# Changing a nanobody against a Deinococcus DUF5753 domain-containing protein

Target sequence: MGWRIFATAEIRDSHATLYLTPQQTVCLRAKAGEALLLDRAYATVEDAIMDAAVQPQLPQPLYDALLDAVERRSHAEAEELRWTPQWPDDS

Starting nanobody binder, numbered sequentially along the chain: QVQLQESGGGLVQPGGSLRLSCAASGSIPNFYYMGWYRQTPGNQRELVATIFKRGLTNYADSLKGRFTISRENAENTVYLQMNSLKPEDTAIYYCKYLQRGPSGYSAEYWGQGTQVTVSS

Co-folded model of the target and the binder:
Amino acid sequence: MGWRIFATAEIRDSHATLYLTPQQTVCLRAKAGEALLLDRAYATVEDAIMDAAVQPQLPQPLYDALLDAVERRSHAEAEELRWTPQWPDDS
Amino acid sequence: QVQLQESGGGLVQPGGSLRLSCAASGSIPNFYYMGWYRQTPGNQRELVATIFKRGLTNYADSLKGRFTISRENAENTVYLQMNSLKPEDTAIYYCKYLQRGPSGYSAEYWGQGTQVTVSS
Repeated sequence: MGWRIFATAEIRDSHATLYLTPQQTVCLRAKAGEALLLDRAYATVEDAIMDAAVQPQLPQPLYDALLDAVERRSHAEAEELRWTPQWPDDS
Repeated sequence: QVQLQESGGGLVQPGGSLRLSCAASGSIPNFYYMGWYRQTPGNQRELVATIFKRGLTNYADSLKGRFTISRENAENTVYLQMNSLKPEDTAIYYCKYLQRGPSGYSAEYWGQGTQVTVSS
């Protein structure tokens, strides 16, 4: 079962990882040292960052870094998709 | 304190289009996201669309492709372009603004709503 890191953020001893599963679900895990701050699953990356924005246990600088990383990664993937192959039924 | 003013609602025929505007005043400059929710009588508000600090957007699955959220550059104003409107899109549309509060906690603000009516 493969998974892929979509975005990460790290501030001092705190880190957050947003990763994708092969089933196109999204997991967000955040820790401060050994303490688990958040470990939740979502349907989309956007759902994950919306939920994380209101979680008081998530340090503000860590969330800011995560949001920046997610938006930059989403922007880069959109740029790549604009150059994808032609339509299958080229009209 | 942030105040939100929606505008652009009204009566439209099925298949028509409307553009809603939401202007935030009271000048709290840093938001995490702004967005639109809608509500019909007897139901909870449901997500329509949100736009994040750097422009990432999120839509309710059923509305993707028909509705587009956007904002003016570095501004406190967002728009919702609604195309191919259907009678089931009839609702009160509310603007939402989420920002950092004075003590660092997130705060939610809601507008008073604008009525959209799609009559067959």

All structures and binding changes here are computed predictions, not measurements.

## K53Y, L56R and G104T

Q: What happens to affinity when K53Y, L56R and G104T are introduced into the binder?

A: Predicted affinity falls, so the starting design remains the parent sequence, the best so far. Binder L56 originally rests against target E46 and E71, while binder K53 and G104 make only glancing contact. Losing the leucine's fit may matter, but the variant's placement is too uncertain to tell.

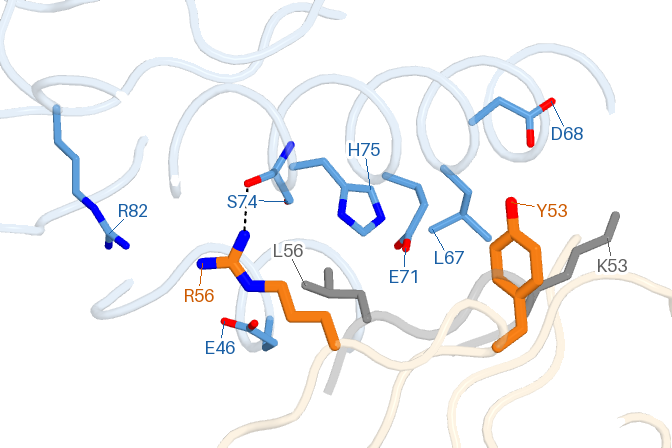
Binder L56R and K53Y near target E46, L67 and E71, with old side chains gray, new ones orange and target residues blue. Here and below, any dashes link polar atoms that lie close in one sampled model; only those that persist from model to model count as bonds in the text.

## G55L and R100F

Q: G55L with R100F: good idea or bad idea for binding?

A: Bad idea; predicted binding drops, and the parent sequence stays. The backbone of binder G55 hydrogen-bonds to target E71, while binder R100 grazes target Q60. Leucine may resist a backbone shape that glycine allows, though the variant gives no reliable structure to check.

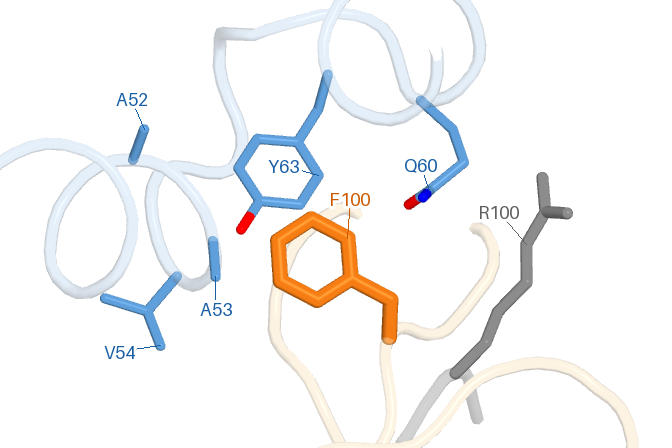
Binder R100F, overlaid on the parent's pose, near target A53, V54 and Q60.

## T50L, K53D and L98Y

Q: True or false: relative to the parent sequence, T50L, K53D and L98Y would favor binding.

A: False; they are predicted to disfavor it strongly and are dropped. Binder T50 sits against target M50, and binder L98 brushes target V54. The new contacts are unresolved, but larger side chains might crowd these spots, and target E71 might repel the new aspartate.

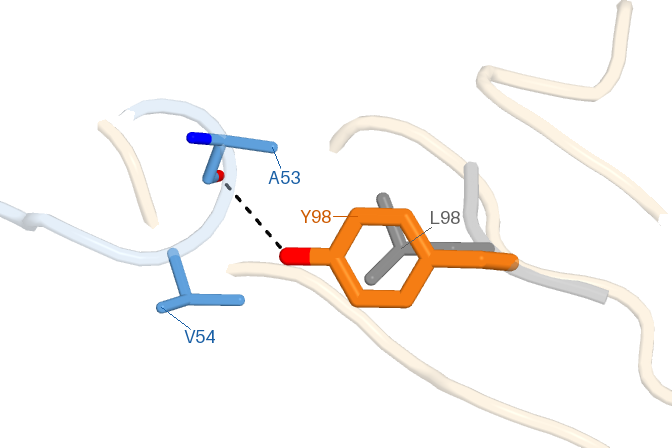
Binder L98Y beside target A53 and V54.

## Y32M, R54Y and E108A

Q: What happens to affinity with Y32M, R54Y and E108A?

A: Predicted affinity falls, and the parent sequence stands. Binder Y32 contacts target Q60 and Y63, binder R54 forms a salt bridge with target D68, and binder E108 hardly reaches the target. No dependable pose emerges, but tyrosine cannot replace that charge pair, a plausible cost.

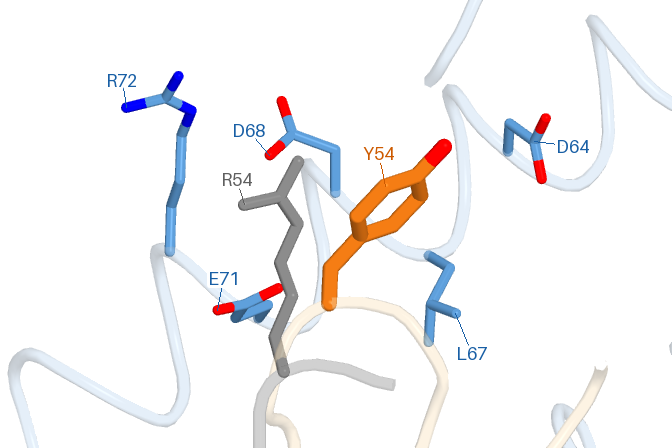
Binder R54Y near target D64, D68 and E71.

## L56F and N58L

Q: Is L56F with N58L a good or bad idea for binding?

A: A bad idea; modelled binding drops, so neither is kept. Binder L56 and N58 both lie against target E46. A bulkier ring and the loss of a polar amide may suit this acidic spot poorly, although their positions are uncertain.

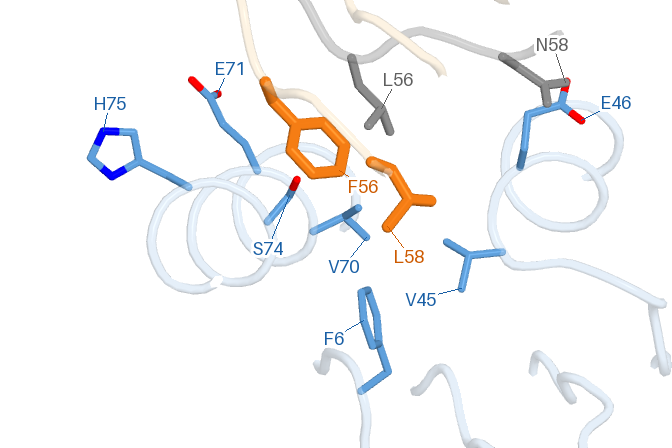
Binder L56F and N58L near target E46, V70 and E71.

## P29S and K53R

Q: True or false: P29S with K53R would favor binding over the parent sequence.

A: True; predicted binding improves, and this variant becomes the parent sequence. Binder K53 only skims target L67 and E71, whereas R53 lies against L67, hydrogen-bonds to the backbone of target D64, and bonds to E71 through its own backbone. Arginine's broad, donor-rich tip may explain the gain. Binder position 29 has no stable contact either way, but could influence loop shape.

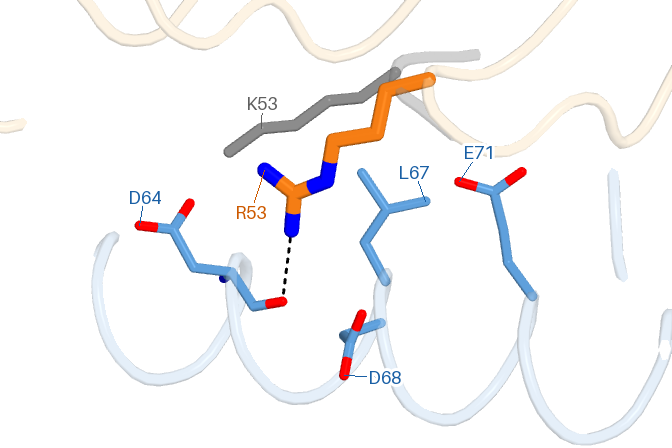
Binder K53R among target D64, L67, D68 and E71.

## R54Q and T57R

Q: How does affinity respond to R54Q and T57R?

A: Predicted affinity falls sharply, and both are discarded. Neutral glutamine cannot keep binder R54's salt bridge to target D68. Adding arginine at binder position 57, on the fringe of target E46, does not rescue the variant. Where the charge sits may therefore matter, though the new arrangement is unclear.

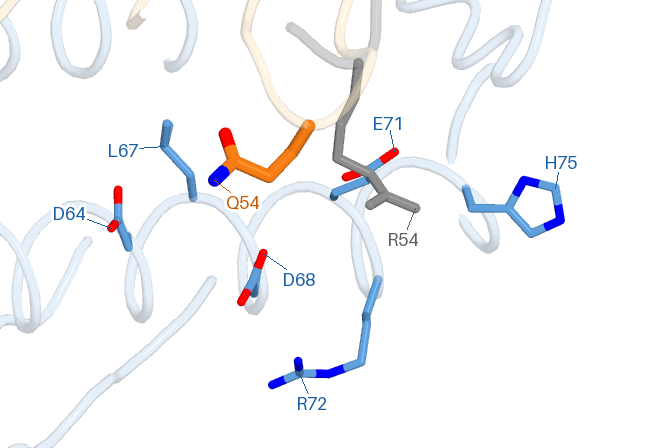
Binder R54Q near target D68, E71 and H75.

## Y32L and Y33F

Q: Y32L with Y33F: good idea or bad idea?

A: Bad idea; predicted binding drops steeply, and the parent sequence stays. Binder Y32 now hydrogen-bonds to target Q60 and D64, while binder Y33 leans on target M50. Both hydroxyl groups disappear, which may be costly, but no trustworthy pose shows the consequences.

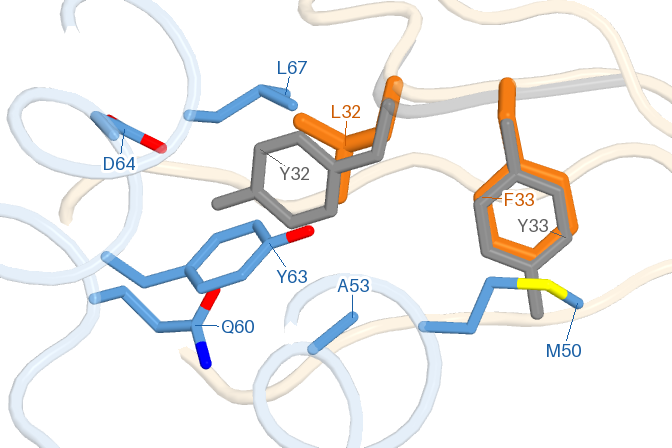
Binder Y32L and Y33F, overlaid on the parent's pose, near target M50, Q60 and D64.

## Y32W and G55H

Q: True or false: Y32W with G55H would favor binding.

A: False; the pair is predicted to disfavor it strongly and is not kept. Tryptophan may fit poorly where binder Y32 meets target Y63, D64 and L67, and histidine may disturb binder G55's backbone bond to target E71. The variant cannot be placed well enough to judge either idea.

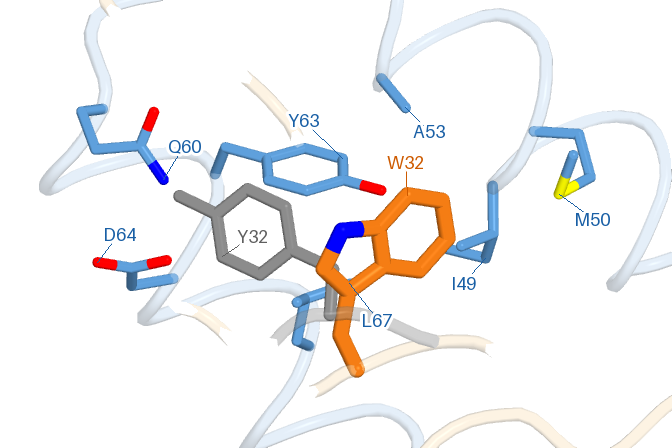
Binder Y32W near target Q60, Y63, D64 and L67.

## Y33F and R53H

Q: What happens to affinity when Y33F and R53H are introduced?

A: Predicted affinity falls a long way, leaving the parent sequence unchanged. The new geometry is uncertain, but short, mostly neutral histidine probably cannot match binder R53's reach to target D64 and L67. Y33F, beside target M50, again accompanies a large loss without being tested alone.

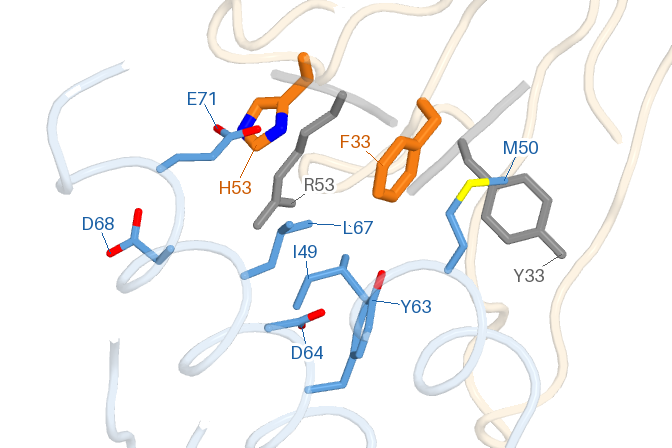
Binder R53H and Y33F near target M50, D64 and L67.

## L56S, N58R and R100T

Q: Are L56S, N58R and R100T a good or bad idea for binding?

A: A bad idea; computed binding weakens greatly, and none is retained. Binder L56 and N58 cover target E46, and binder R100 now forms a salt bridge with target D64. Serine offers less packing surface and threonine no charge, both possible causes, though the resulting contacts are unknown.

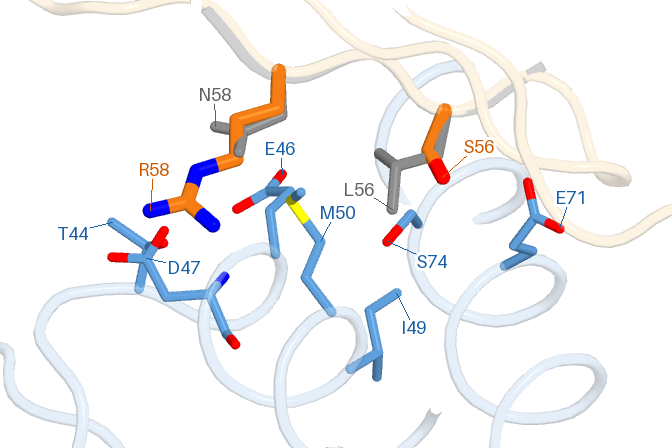
Binder L56S and N58R, overlaid on the parent's pose, near target E46 and E71.

## Y32M and G104Q

Q: True or false: relative to the parent sequence, Y32M with G104Q would favor binding.

A: True; the predicted gain is large, and this becomes the parent sequence. Binder M32 gives up tyrosine's hydrogen bonds and nestles against target A53 and Y63, while binder Q104 reaches target P56. Binder Y33 gains target A53, and binder R53 gains target Q60 and Y63, as binder R54 and G55 release target E71.

Flexible methionine may let the interface resettle. However, Y32M also appears in the earlier loss with R54Y and E108A, so the accompanying changes matter.

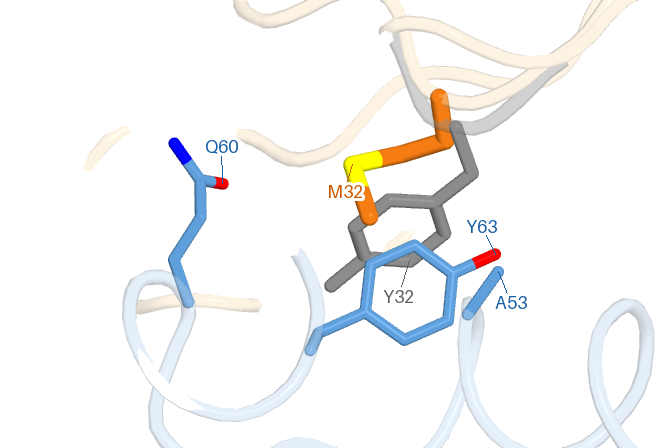
Binder Y32M near target A53, Q60 and Y63, with the old binder overlaid on the new pose.

## F52Y and R54Y

Q: What do F52Y and R54Y do to affinity?

A: Predicted affinity falls sharply, and neither is kept. Binder F52 occupies a hydrophobic patch of target I49, M50 and L67, where burying a hydroxyl could be costly. R54Y again removes the charge that pairs with target D68. Without a credible pose, both explanations remain tentative.

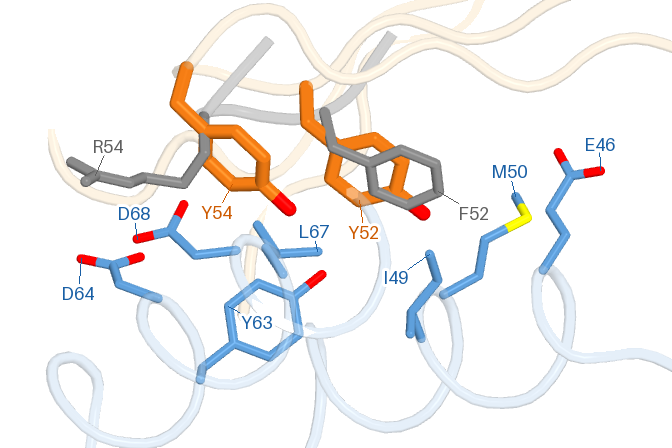
Binder R54Y and F52Y, overlaid on the parent's pose, near target I49, M50, L67 and D68.

## M32F, Y33V and S106L

Q: M32F, Y33V and S106L: good idea or bad idea?

A: Bad idea; modelled binding drops heavily, and the parent sequence stands. Binder M32, Y33 and S106 together cover target M50, A53, V54 and Y63. Rigid phenylalanine, smaller valine and larger leucine may spoil that fit, although where they settle is unresolved.

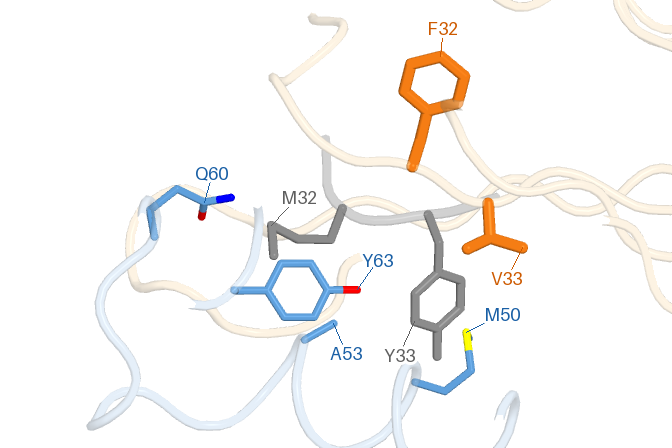
Binder M32F and Y33V near target M50, A53 and Y63.

## N30S and M32Q

Q: True or false: N30S with M32Q would favor binding.

A: False; the pair is predicted to disfavor it and is dropped. Binder S30 hydrogen-bonds to target Q60, which N30 only grazes. Binder Q32 also bonds to Q60, keeping target A53 but losing target Y63. Added hydrogen bonds evidently do not guarantee a gain, and the contacts alone do not explain the loss.

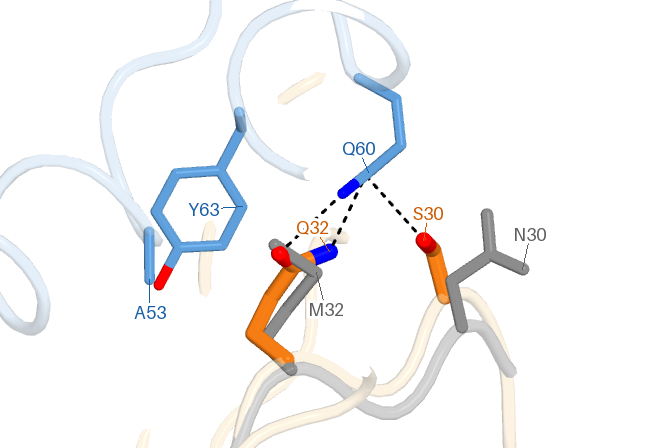
Binder M32Q and N30S near target A53, Q60 and Y63.

## M32Q, L98I and Y105G

Q: What happens to affinity with M32Q, L98I and Y105G?

A: Predicted affinity rises, and all three are carried forward. Binder Q32 again trades contact with target Y63 for a hydrogen bond to target Q60. Binder L98 lies against target A53 and V54, whereas I98 merely brushes V54, and binder position 105 has no lasting contact before or after. These contacts do not explain the gain, and no single change can take the credit.

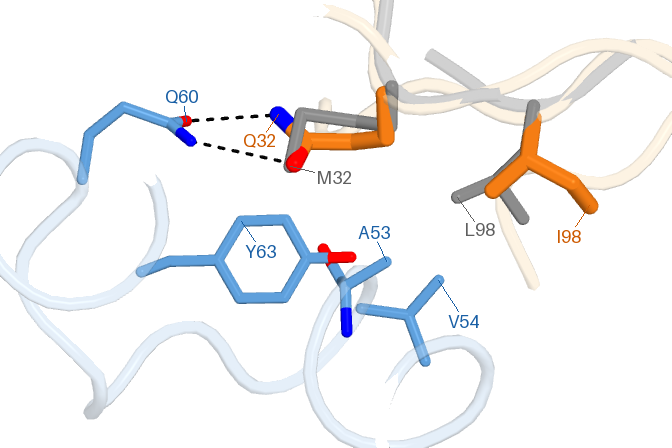
Binder M32Q and L98I near target A53, V54, Q60 and Y63.

## The resulting design

The best design carries P29S, Y32Q, K53R, L98I, G104Q and Y105G. It is predicted to bind far better than the start, with a confidently modelled interface.

Final sequence: QVQLQESGGGLVQPGGSLRLSCAASGSISNFQYMGWYRQTPGNQRELVATIFRRGLTNYADSLKGRFTISRENAENTVYLQMNSLKPEDTAIYYCKYIQRGPSQGSAEYWGQGTQVTVSS

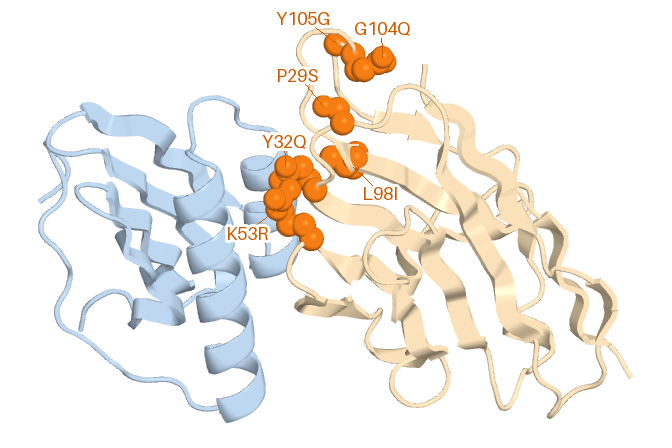
The whole final complex, with the target pale blue, the binder pale orange and side chains that differ from the start as orange spheres.

## What this target wants from a binder

The predictions favor aromatic packing on the target's helical surface: binder F52 against target I49, M50 and L67, and binder Y33 against target M50 and A53. Binder L47 and T50 also surround M50, while binder L56 covers target V70 and E71, and polar binder N58 meets target E46.

They also favor well-placed arginines. Binder R53 and R54 pair with target D64 and D68 respectively, and binder R100 hydrogen-bonds to the target backbone at A52, A53 and L58. At binder position 32, the best variants use flexible methionine or glutamine against target A53, with glutamine joining binder N30 in bonding to target Q60.

On the binder, the predictions argue against removing those arginines, replacing Y33, F52, G55 or L56, or putting leucine, phenylalanine or tryptophan at position 32. Every variant combines changes, so these preferences at individual positions remain inferences.